The target was the fucolectin tachylectin-4 pentraxin-1 domain-containing protein from Ostreidae, possibly a single domain of it.

Target sequence: MNIAVSKPAILSTIFYPTQKASNAVDNVINCTSGLLTAHSQEEFEPWLRIDLQAKYDVIKVTIFNRQDSYGFRLHDLQVNVGDNEQENSCGFFKGPASEGDQIVVYCASGSLGTYVLLKILSQPGEMDIFHVCEVQVIGDFKQ

Starting nanobody, numbered sequentially: EVQLVESGGGLVQAGGSLRLSCVASGITVEDEDIAWYRQPPGNERDWVATIYRGDTAYADSVKGRFTVSRDNAKNTLYLQMNSLEPEDTATYYCWDRLHKIWGQGTLVTVSS

Predicted structure:
Amino acid sequence: MNIAVSKPAILSTIFYPTQKASNAVDNVINCTSGLLTAHSQEEFEPWLRIDLQAKYDVIKVTIFNRQDSYGFRLHDLQVNVGDNEQENSCGFFKGPASEGDQIVVYCASGSLGTYVLLKILSQPGEMDIFHVCEVQVIGDFKQ
Amino acid sequence: EVQLVESGGGLVQAGGSLRLSCVASGITVEDEDIAWYRQPPGNERDWVATIYRGDTAYADSVKGRFTVSRDNAKNTLYLQMNSLEPEDTATYYCWDRLHKIWGQGTLVTVSS
């Protein structure tokens, strides 16, 4: 069961105001253009955080890429799971992705937390853009 | 070279309508992320609307009153502005995201 749907989400920055973080958790997986994505500005190590609103053992995170162009911007994606005490790596996607890709990141065993963070790891001196059509999270509820 | 030329601005009474044009050269408007921005007197440029790949997006302040469209044969974008309010007074620009090119702008003044 996707536990990310309609959860609070925050982007590091937002390009056009309608390209807000909630676009990543609105259960729309067919983004025919980047206008429909959650979309950052160009910056160093842009990120998206999804508040799961409870503690979960996160099993996998599925990322749906935009279908139109610039799918290669999804690369070097670090996926972390954390809470207010710790943040640990769930997994990593090297990329680059293609348009329309569904990227599955299986979390390391014991990826326990209340939020999922997706961050592009930028090379020194380079700027990146984070955009995603949808993020789905599968995990087991914990106390 | 990429050029964007806006036109259609002018003086209009509150509640009125105007249609702005943005004629592009050096790019194909059908393929580009092109946005309308506006700069109210003494303020920074604010995003108004974008059209890209048949999708449109609007700032909350103009949604329902403004419509962005394009005519690919004329390589032109349009901004239809209805129910104009004095706070819509601004210089309106089109902007090509990929090349980071602005037009020269067209002034819209909305009077009471």
């Amino acid at each position: 069961m996707n536990i990310a749907v309609s959860k609070p989400a925050i982007l590091s920055t937002i390009f056009y105001p309608t390209q807000k973080a909630s676009n990543a958790v609105d259960n729309v997986i067919n983004c025919t253009s980047g206008l429909l994505t959650a979309h950052s500005q160009e910056e160093f190590e842009p990120w998206l955080r999804i508040d799961l609103q409870a503690k979960y053992d996160v099993i996998k995170v599925t990322i749906f890429n935009r279908q139109d162009s610039y799918g290669f911007r999804l690369h070097d994606l670090q996926v972390n799971v954390g809470d207010n005490e710790q943040e640990n790596s769930c997994g990593f996607f090297k990329g680059p992705a293609s348009e329309g890709d569904q990227i599955v990141v299986y979390c390391a065993s014991g990826s326990l937390g209340t939020y999922v963070l997706l961050k592009i790891l930028s090379q020194p001196g380079e700027m990146d853009i984070f955009h995603v059509c949808e993020v789905q999270v599968i995990g087991d509820f914990k106390q | 070279e990429v050029q964007l030329v806006e036109s259609g601005g002018g003086l209009v009474q509150a509640g009125g309508s105007l249609r702005l044009s943005c004629v592009a050269s050096g790019i194909t408007v059908e393929d580009e992320d092109i946005a309308w921005y506006r700069q109210p007197p003494g303020n920074e440029r604010d995003w108004v609307a974008t059209i890209y790949r048949g999708d449109t997006a609007y700032a909350d302040s103009v949604k329902g009153r403004f419509t962005v469209s394009r005519d690919n044969a004329k390589n032109t974008l349009y901004l239809q502005m209805n129910s104009l309010e004095p706070e819509d007074t601004a210089t309106y620009y089109c902007w090509d995201r990929l090349h980071k090119i602005w037009g020269q702008g067209t002034l819209v003044t909305v009077s009471s």

Nothing was measured in the lab, so every structure and outcome here is a computed prediction.

## Candidate 1: position 98

The first substitution was phenylalanine in place of Leu98, a CDR3 residue that grazed the target's Tyr70. Predicted affinity fell sharply, and the starting design remained the parent. No reliable complex emerged, though the rigid ring may have been too bulky here.

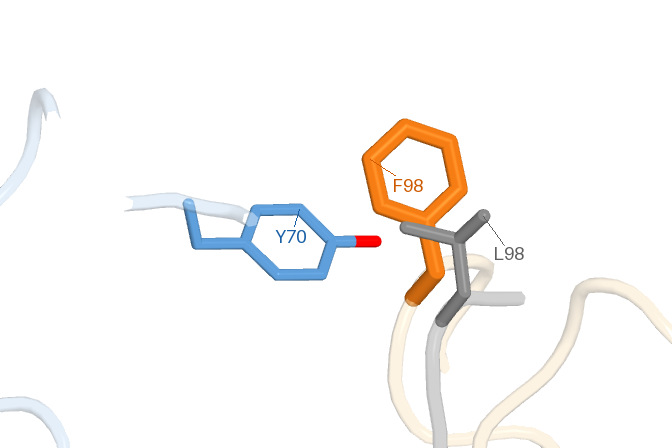
Phenylalanine in place of Leu98 near the target's Tyr70, with the old side chain gray, the new one orange and target residues blue. These views use one predicted model apiece and draw its polar contacts as dashes; only those that persist from model to model count as bonds in the text.

## Candidate 2: position 98

Next came glutamate in place of Leu98, again beside the target's Tyr70. Adding it was expected to tighten binding, and this became the parent. Glu98 packed against Tyr70 and formed a salt bridge with the target's Arg73, so charge pairing probably helped.

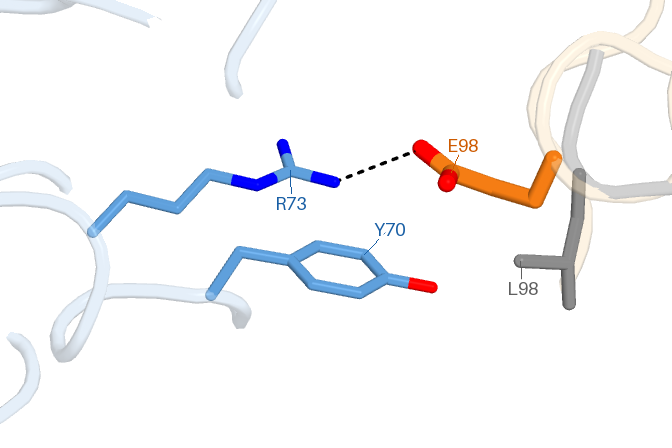
Glutamate in place of Leu98, with the target's Tyr70 and Arg73.

## Candidate 3: positions 35, 52 and 97

This combined isoleucine in place of Ala35 (CDR1), tryptophan in place of Tyr52 (CDR2) and lysine in place of Arg97 (CDR3). Ala35 had touched the target's Tyr16, and Tyr52 its Leu35. Arg97 had packed on the target's Phe15 and hydrogen-bonded to its His39, close to its likewise positive Arg73.

In this variant, the modelled interaction was greatly weakened, and the parent stayed. Crowding was possible, but no dependable pose showed which substitution mattered.

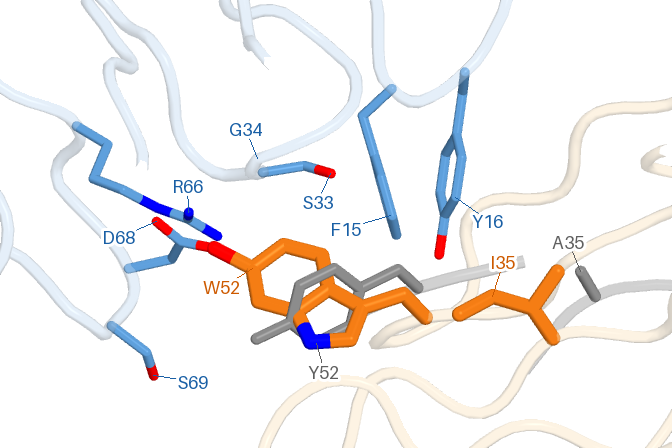
Tryptophan in place of Tyr52 and isoleucine in place of Ala35, with target residues including Tyr16, Ser33 and Arg66.

## Candidate 4: positions 33, 52 and 58

Here the binder had isoleucine in place of Asp33 (CDR1), glutamate in place of Tyr52 and glutamine in place of Tyr58 (CDR2). On the target, the old residues had respectively hydrogen-bonded to Tyr16, packed against Leu35 and brushed Thr18. The set lowered predicted affinity and was dropped.

Ile33 lost the Tyr16 bond. Glu52 gained backbone hydrogen bonds and a salt bridge to the target's Arg66, but sat near its negative Asp68. The binder's Asp55 also stopped packing on the target's Leu35 and Leu36. The losses may have outweighed the gains, though no substitution was isolated.

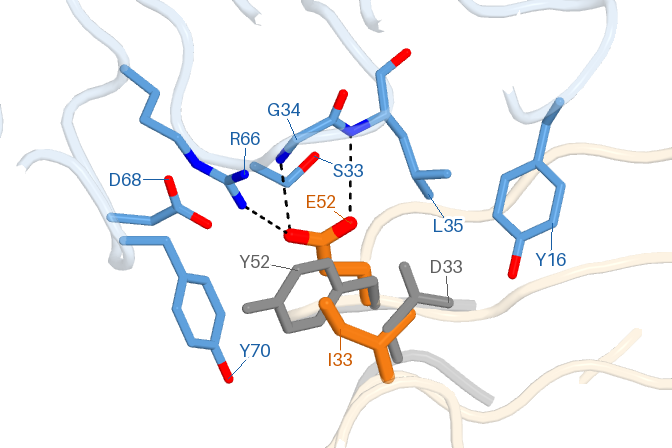
Glutamate in place of Tyr52 and isoleucine in place of Asp33, with target residues including Tyr16, Leu35, Arg66 and Asp68.

## Candidate 5: position 57

This tried arginine in place of Ala57, a CDR2 residue resting on the target's Thr18. It was expected to make binding much weaker and was not kept. Arg57 lay against the target's Leu35, while the binder's Asp55 lost its hydrogen bond to the target's Thr32 and its contact with Leu36. The long side chain probably disturbed the loop's fit.

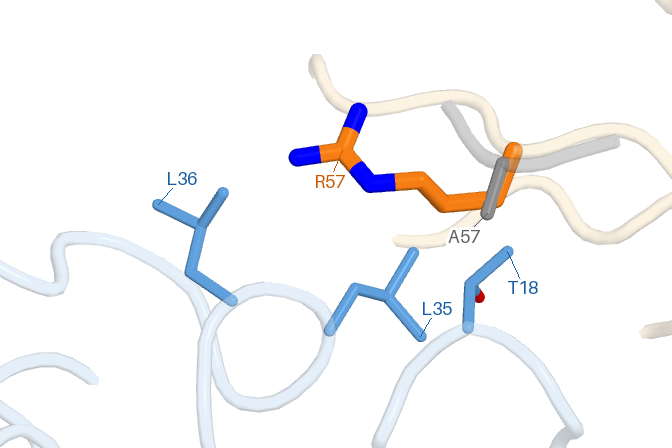
Arginine in place of Ala57, with the target's Thr18, Leu35 and Leu36.

## Candidate 6: position 33

The substitution was phenylalanine in place of Asp33, which had packed against and hydrogen-bonded to the target's Tyr16. The computed interaction was far weaker, so the parent stood. The binder could not be placed reliably, plausibly because the ring added bulk and could not replace that bond.

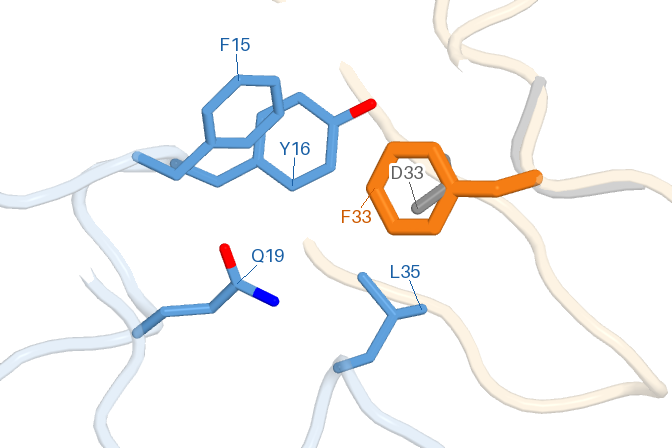
Phenylalanine in place of Asp33, overlaid on the parent's pose, with the target's Phe15, Tyr16, Gln19 and Leu35.

## Candidate 7: position 97

This put alanine in place of Arg97, which had contacted the target's Phe15 and His39 near its Arg73. Predicted affinity stayed about level, and the parent was retained. Ala97 still touched Phe15 but lost the His39 hydrogen bond. The binder's Glu98 traded its salt bridge for a hydrogen bond to the target's Tyr70. Relief from repulsion with Arg73 may have offset the losses.

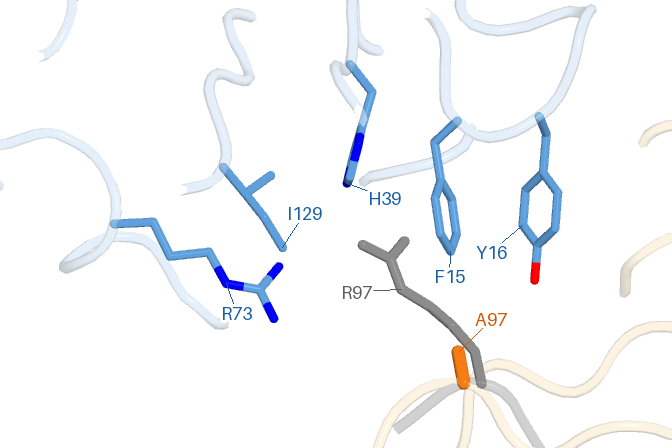
Alanine in place of Arg97, with target residues including Phe15, His39 and Arg73.

## Candidate 8: position 33

Next was glutamate in place of Asp33, the hydrogen-bond partner of the target's Tyr16. Binding was predicted to be tighter, making this the parent. Glu33 kept the bond, and the binder's Thr50 added another to Tyr16. Its Asp55 engaged the target's Ser33 more closely, although some packing elsewhere was lost. The extra methylene probably let the carboxylate reach Tyr16 while its neighbors settled better.

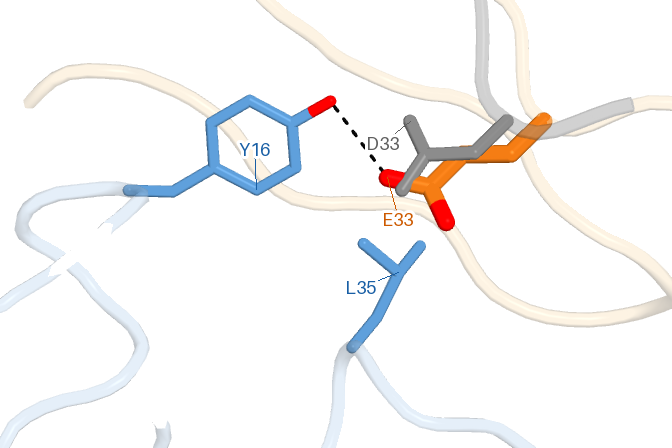
Glutamate in place of Asp33, with the target's Tyr16 and Leu35.

## Candidate 9: positions 52, 53 and 97

This combined serine in place of Tyr52, leucine in place of Arg53 (CDR2) and tyrosine in place of Arg97. On the target, Tyr52 had touched Leu35, Arg53 had hydrogen-bonded to Ser69, and Arg97 had met Phe15 and His39. The modelled interaction was strengthened, and all three passed into the new parent.

Ser52 still touched Leu35, Leu53 made only glancing contacts, and the binder's Thr50 lost its hydrogen bond. Tyr97 packed on the target's Phe15 and Tyr70 and hydrogen-bonded to its His39 and Arg73. Turning repulsion into a hydrogen bond was a plausible benefit, but the credit belonged to the set.

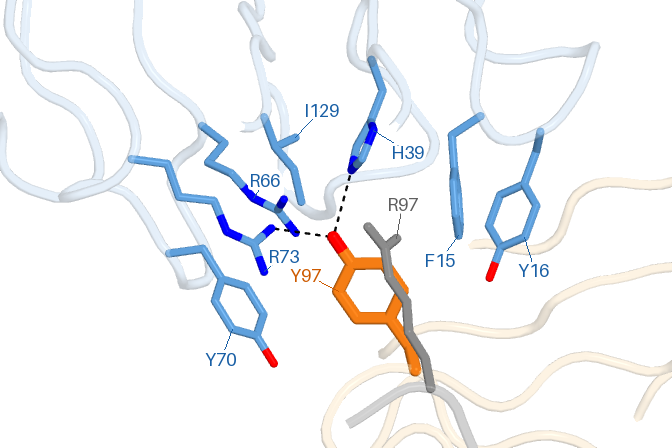
Tyrosine in place of Arg97, with target residues including Phe15, His39, Tyr70 and Arg73.

## Candidate 10: position 98

This restored leucine in place of Glu98, which by now only skimmed the target's Tyr70. Predicted affinity dropped, so glutamate stayed. Leu98 packed on Tyr70, and the binder's Lys100 gained a salt bridge to the target's Glu42, so the contacts did not explain the decline. Longer-range attraction between Glu98 and the target's Arg73 may have been missed.

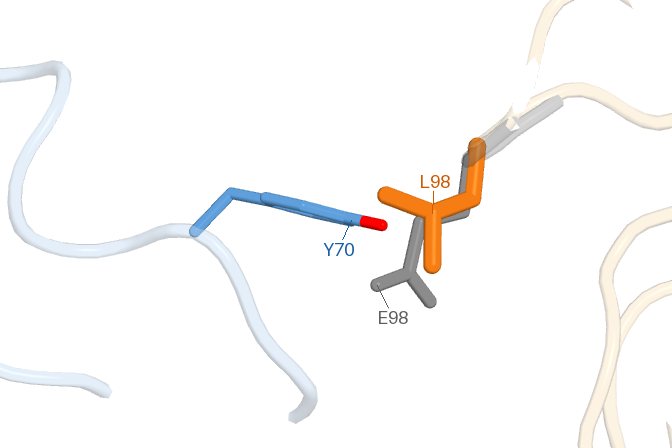
Leucine in place of Glu98, with the target's Tyr70.

## Candidate 11: positions 33, 55 and 98

The substitutions were glycine in place of Glu33, threonine in place of Asp55 (CDR2) and lysine in place of Glu98. On the target, Glu33 had bonded to Tyr16 and Glu98 had grazed Tyr70, while Asp55 had hydrogen-bonded to Thr32 and Ser33 and packed on Leu35 and Leu36.

Together they were expected to weaken binding greatly, and none was kept. No credible complex formed. Removing three carboxylates probably cost polar contacts, though blame could not be divided.

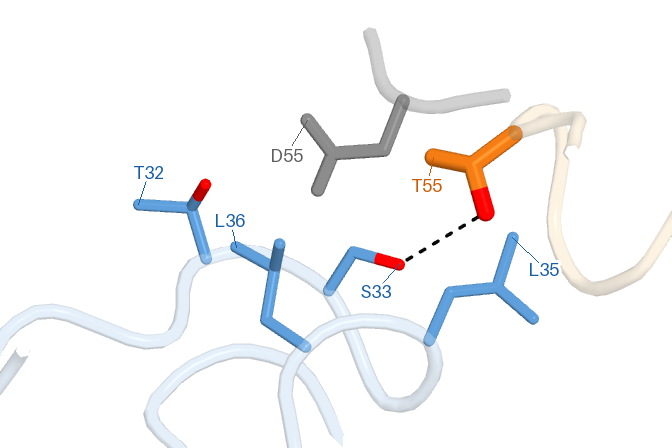
Threonine in place of Asp55, with the target's Thr32, Ser33, Leu35 and Leu36.

## Candidate 12: positions 33, 52 and 57

This carried tyrosine in place of Glu33, leucine in place of Ser52 and valine in place of Ala57. Glu33 had bonded to the target's Tyr16, Ser52 had packed on its Leu35, and Ala57 had brushed its Thr18 and Leu35. The computed interaction was much weaker, leaving the parent unchanged. The pose was uncertain, but three larger side chains may have crowded this surface.

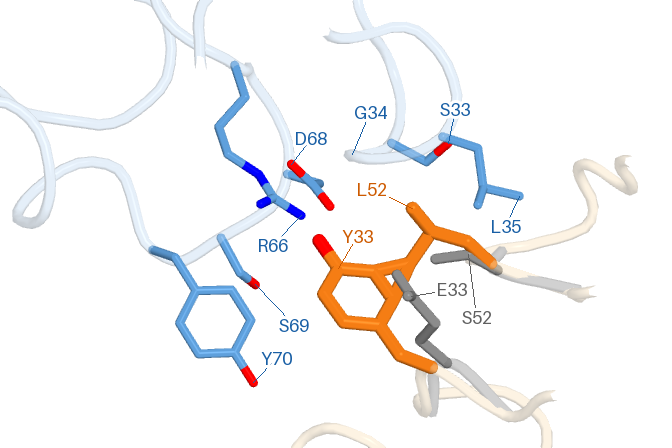
Tyrosine in place of Glu33 and leucine in place of Ser52, overlaid on the parent's pose, with target residues including Leu35, Arg66 and Tyr70.

## Candidate 13: position 50

Here it was lysine in place of Thr50, a CDR2 residue packed against the target's Tyr16 and Leu35. Predicted affinity fell steeply, and threonine stayed. No trustworthy pose resulted. A long, charged side chain probably suited this snug, largely nonpolar spot poorly.

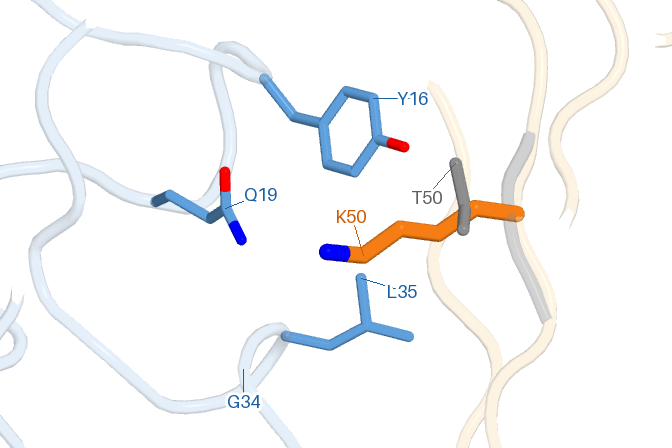
Lysine in place of Thr50, overlaid on the parent's pose, with target residues including Tyr16 and Leu35.

## Candidate 14: position 33

This tested valine in place of Glu33, still hydrogen-bonded to the target's Tyr16. Binding was expected to be far weaker, so the parent was kept. The complex was not reliably modelled. Valine is much smaller than phenylalanine, so their shared problem was probably the missing carboxylate.

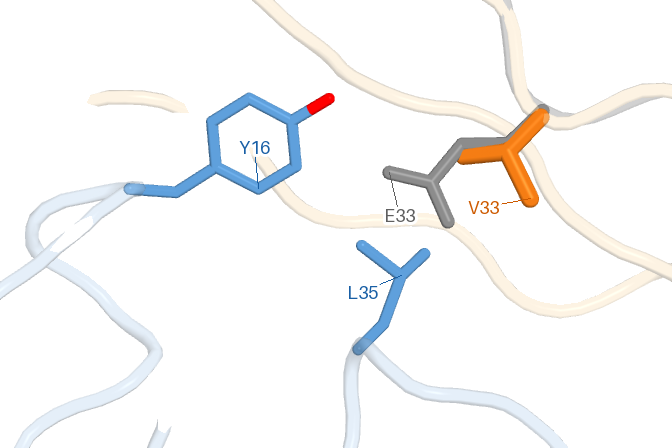
Valine in place of Glu33, with the target's Tyr16 and Leu35.

## Candidate 15: position 97

The substitution was phenylalanine in place of Tyr97, which had packed on the target's Phe15 and Tyr70 and bonded to its His39 and Arg73. The modelled interaction was greatly weakened, and tyrosine stayed. No convincing pose remained, although only a hydroxyl had gone. Since alanine was tolerated in an earlier parent, the likely lesson was that a ring here needed a polar tip to satisfy those partners.

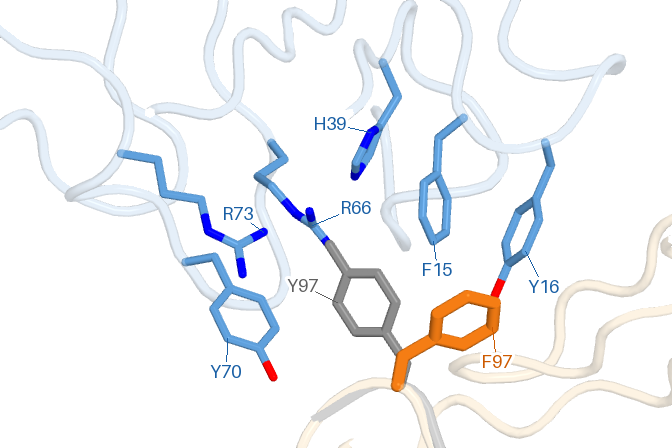
Phenylalanine in place of Tyr97, overlaid on the parent's pose, with target residues including Phe15, His39, Tyr70 and Arg73.

## Candidate 16: position 50

This placed isoleucine in place of Thr50, against the target's Tyr16 and Leu35. Predicted affinity was far lower, and the parent stood. There was no dependable complex to inspect. With lysine also disfavored, the site probably needed threonine's small size, its hydroxyl or both.

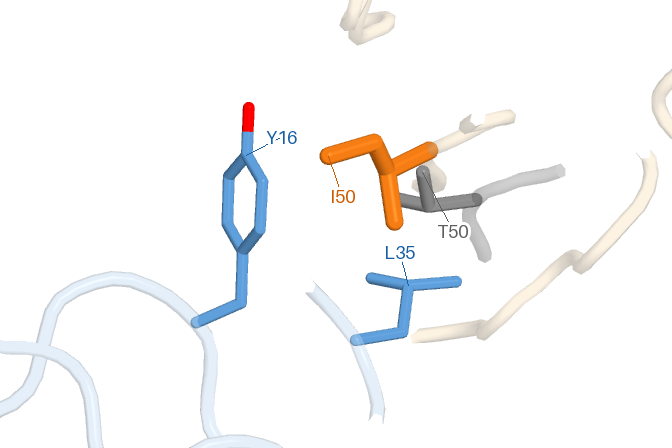
Isoleucine in place of Thr50, with the target's Tyr16 and Leu35.

## The resulting design

Candidate 9 was the best overall, with a confidently modelled interface and much stronger predicted binding than the start. Its new residues were Glu33, Ser52, Leu53, Tyr97 and Glu98.

Final sequence: EVQLVESGGGLVQAGGSLRLSCVASGITVEDEEIAWYRQPPGNERDWVATISLGDTAYADSVKGRFTVSRDNAKNTLYLQMNSLEPEDTATYYCWDYEHKIWGQGTLVTVSS

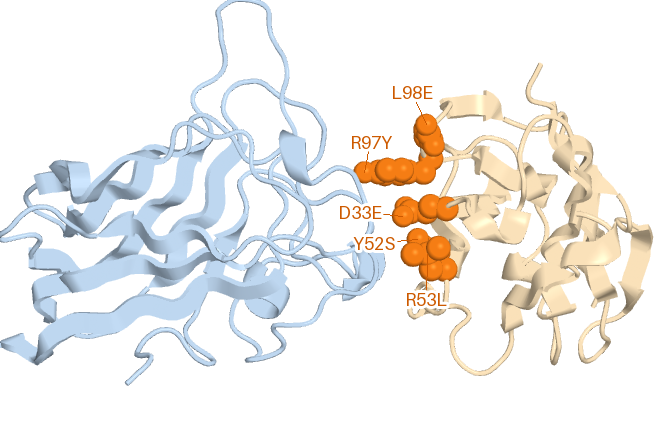
The final complex, with the target pale blue, the binder pale orange and the substituted side chains as orange spheres.

The predictions favored surrounding the target's Tyr16 with an acid at binder position 33, preferably glutamate, plus Thr50 and the framework's Trp47. The binder's Thr50 and Ser52 covered the target's Leu35, while its Asp55 hydrogen-bonded to the target's Thr32 and Ser33. In CDR3, Trp95 and Tyr97 packed on the target's Phe15, with Tyr97 also bonding to its His39 and Arg73. Glutamate was preferred at binder position 98, even without a lasting salt bridge. Trp47 and Trp95 were never varied, and Asp55 only in combination.

On the binder, the predictions argued against nonpolar residues at 33, larger side chains at 50, arginine at 57 and phenylalanine at 97 or 98.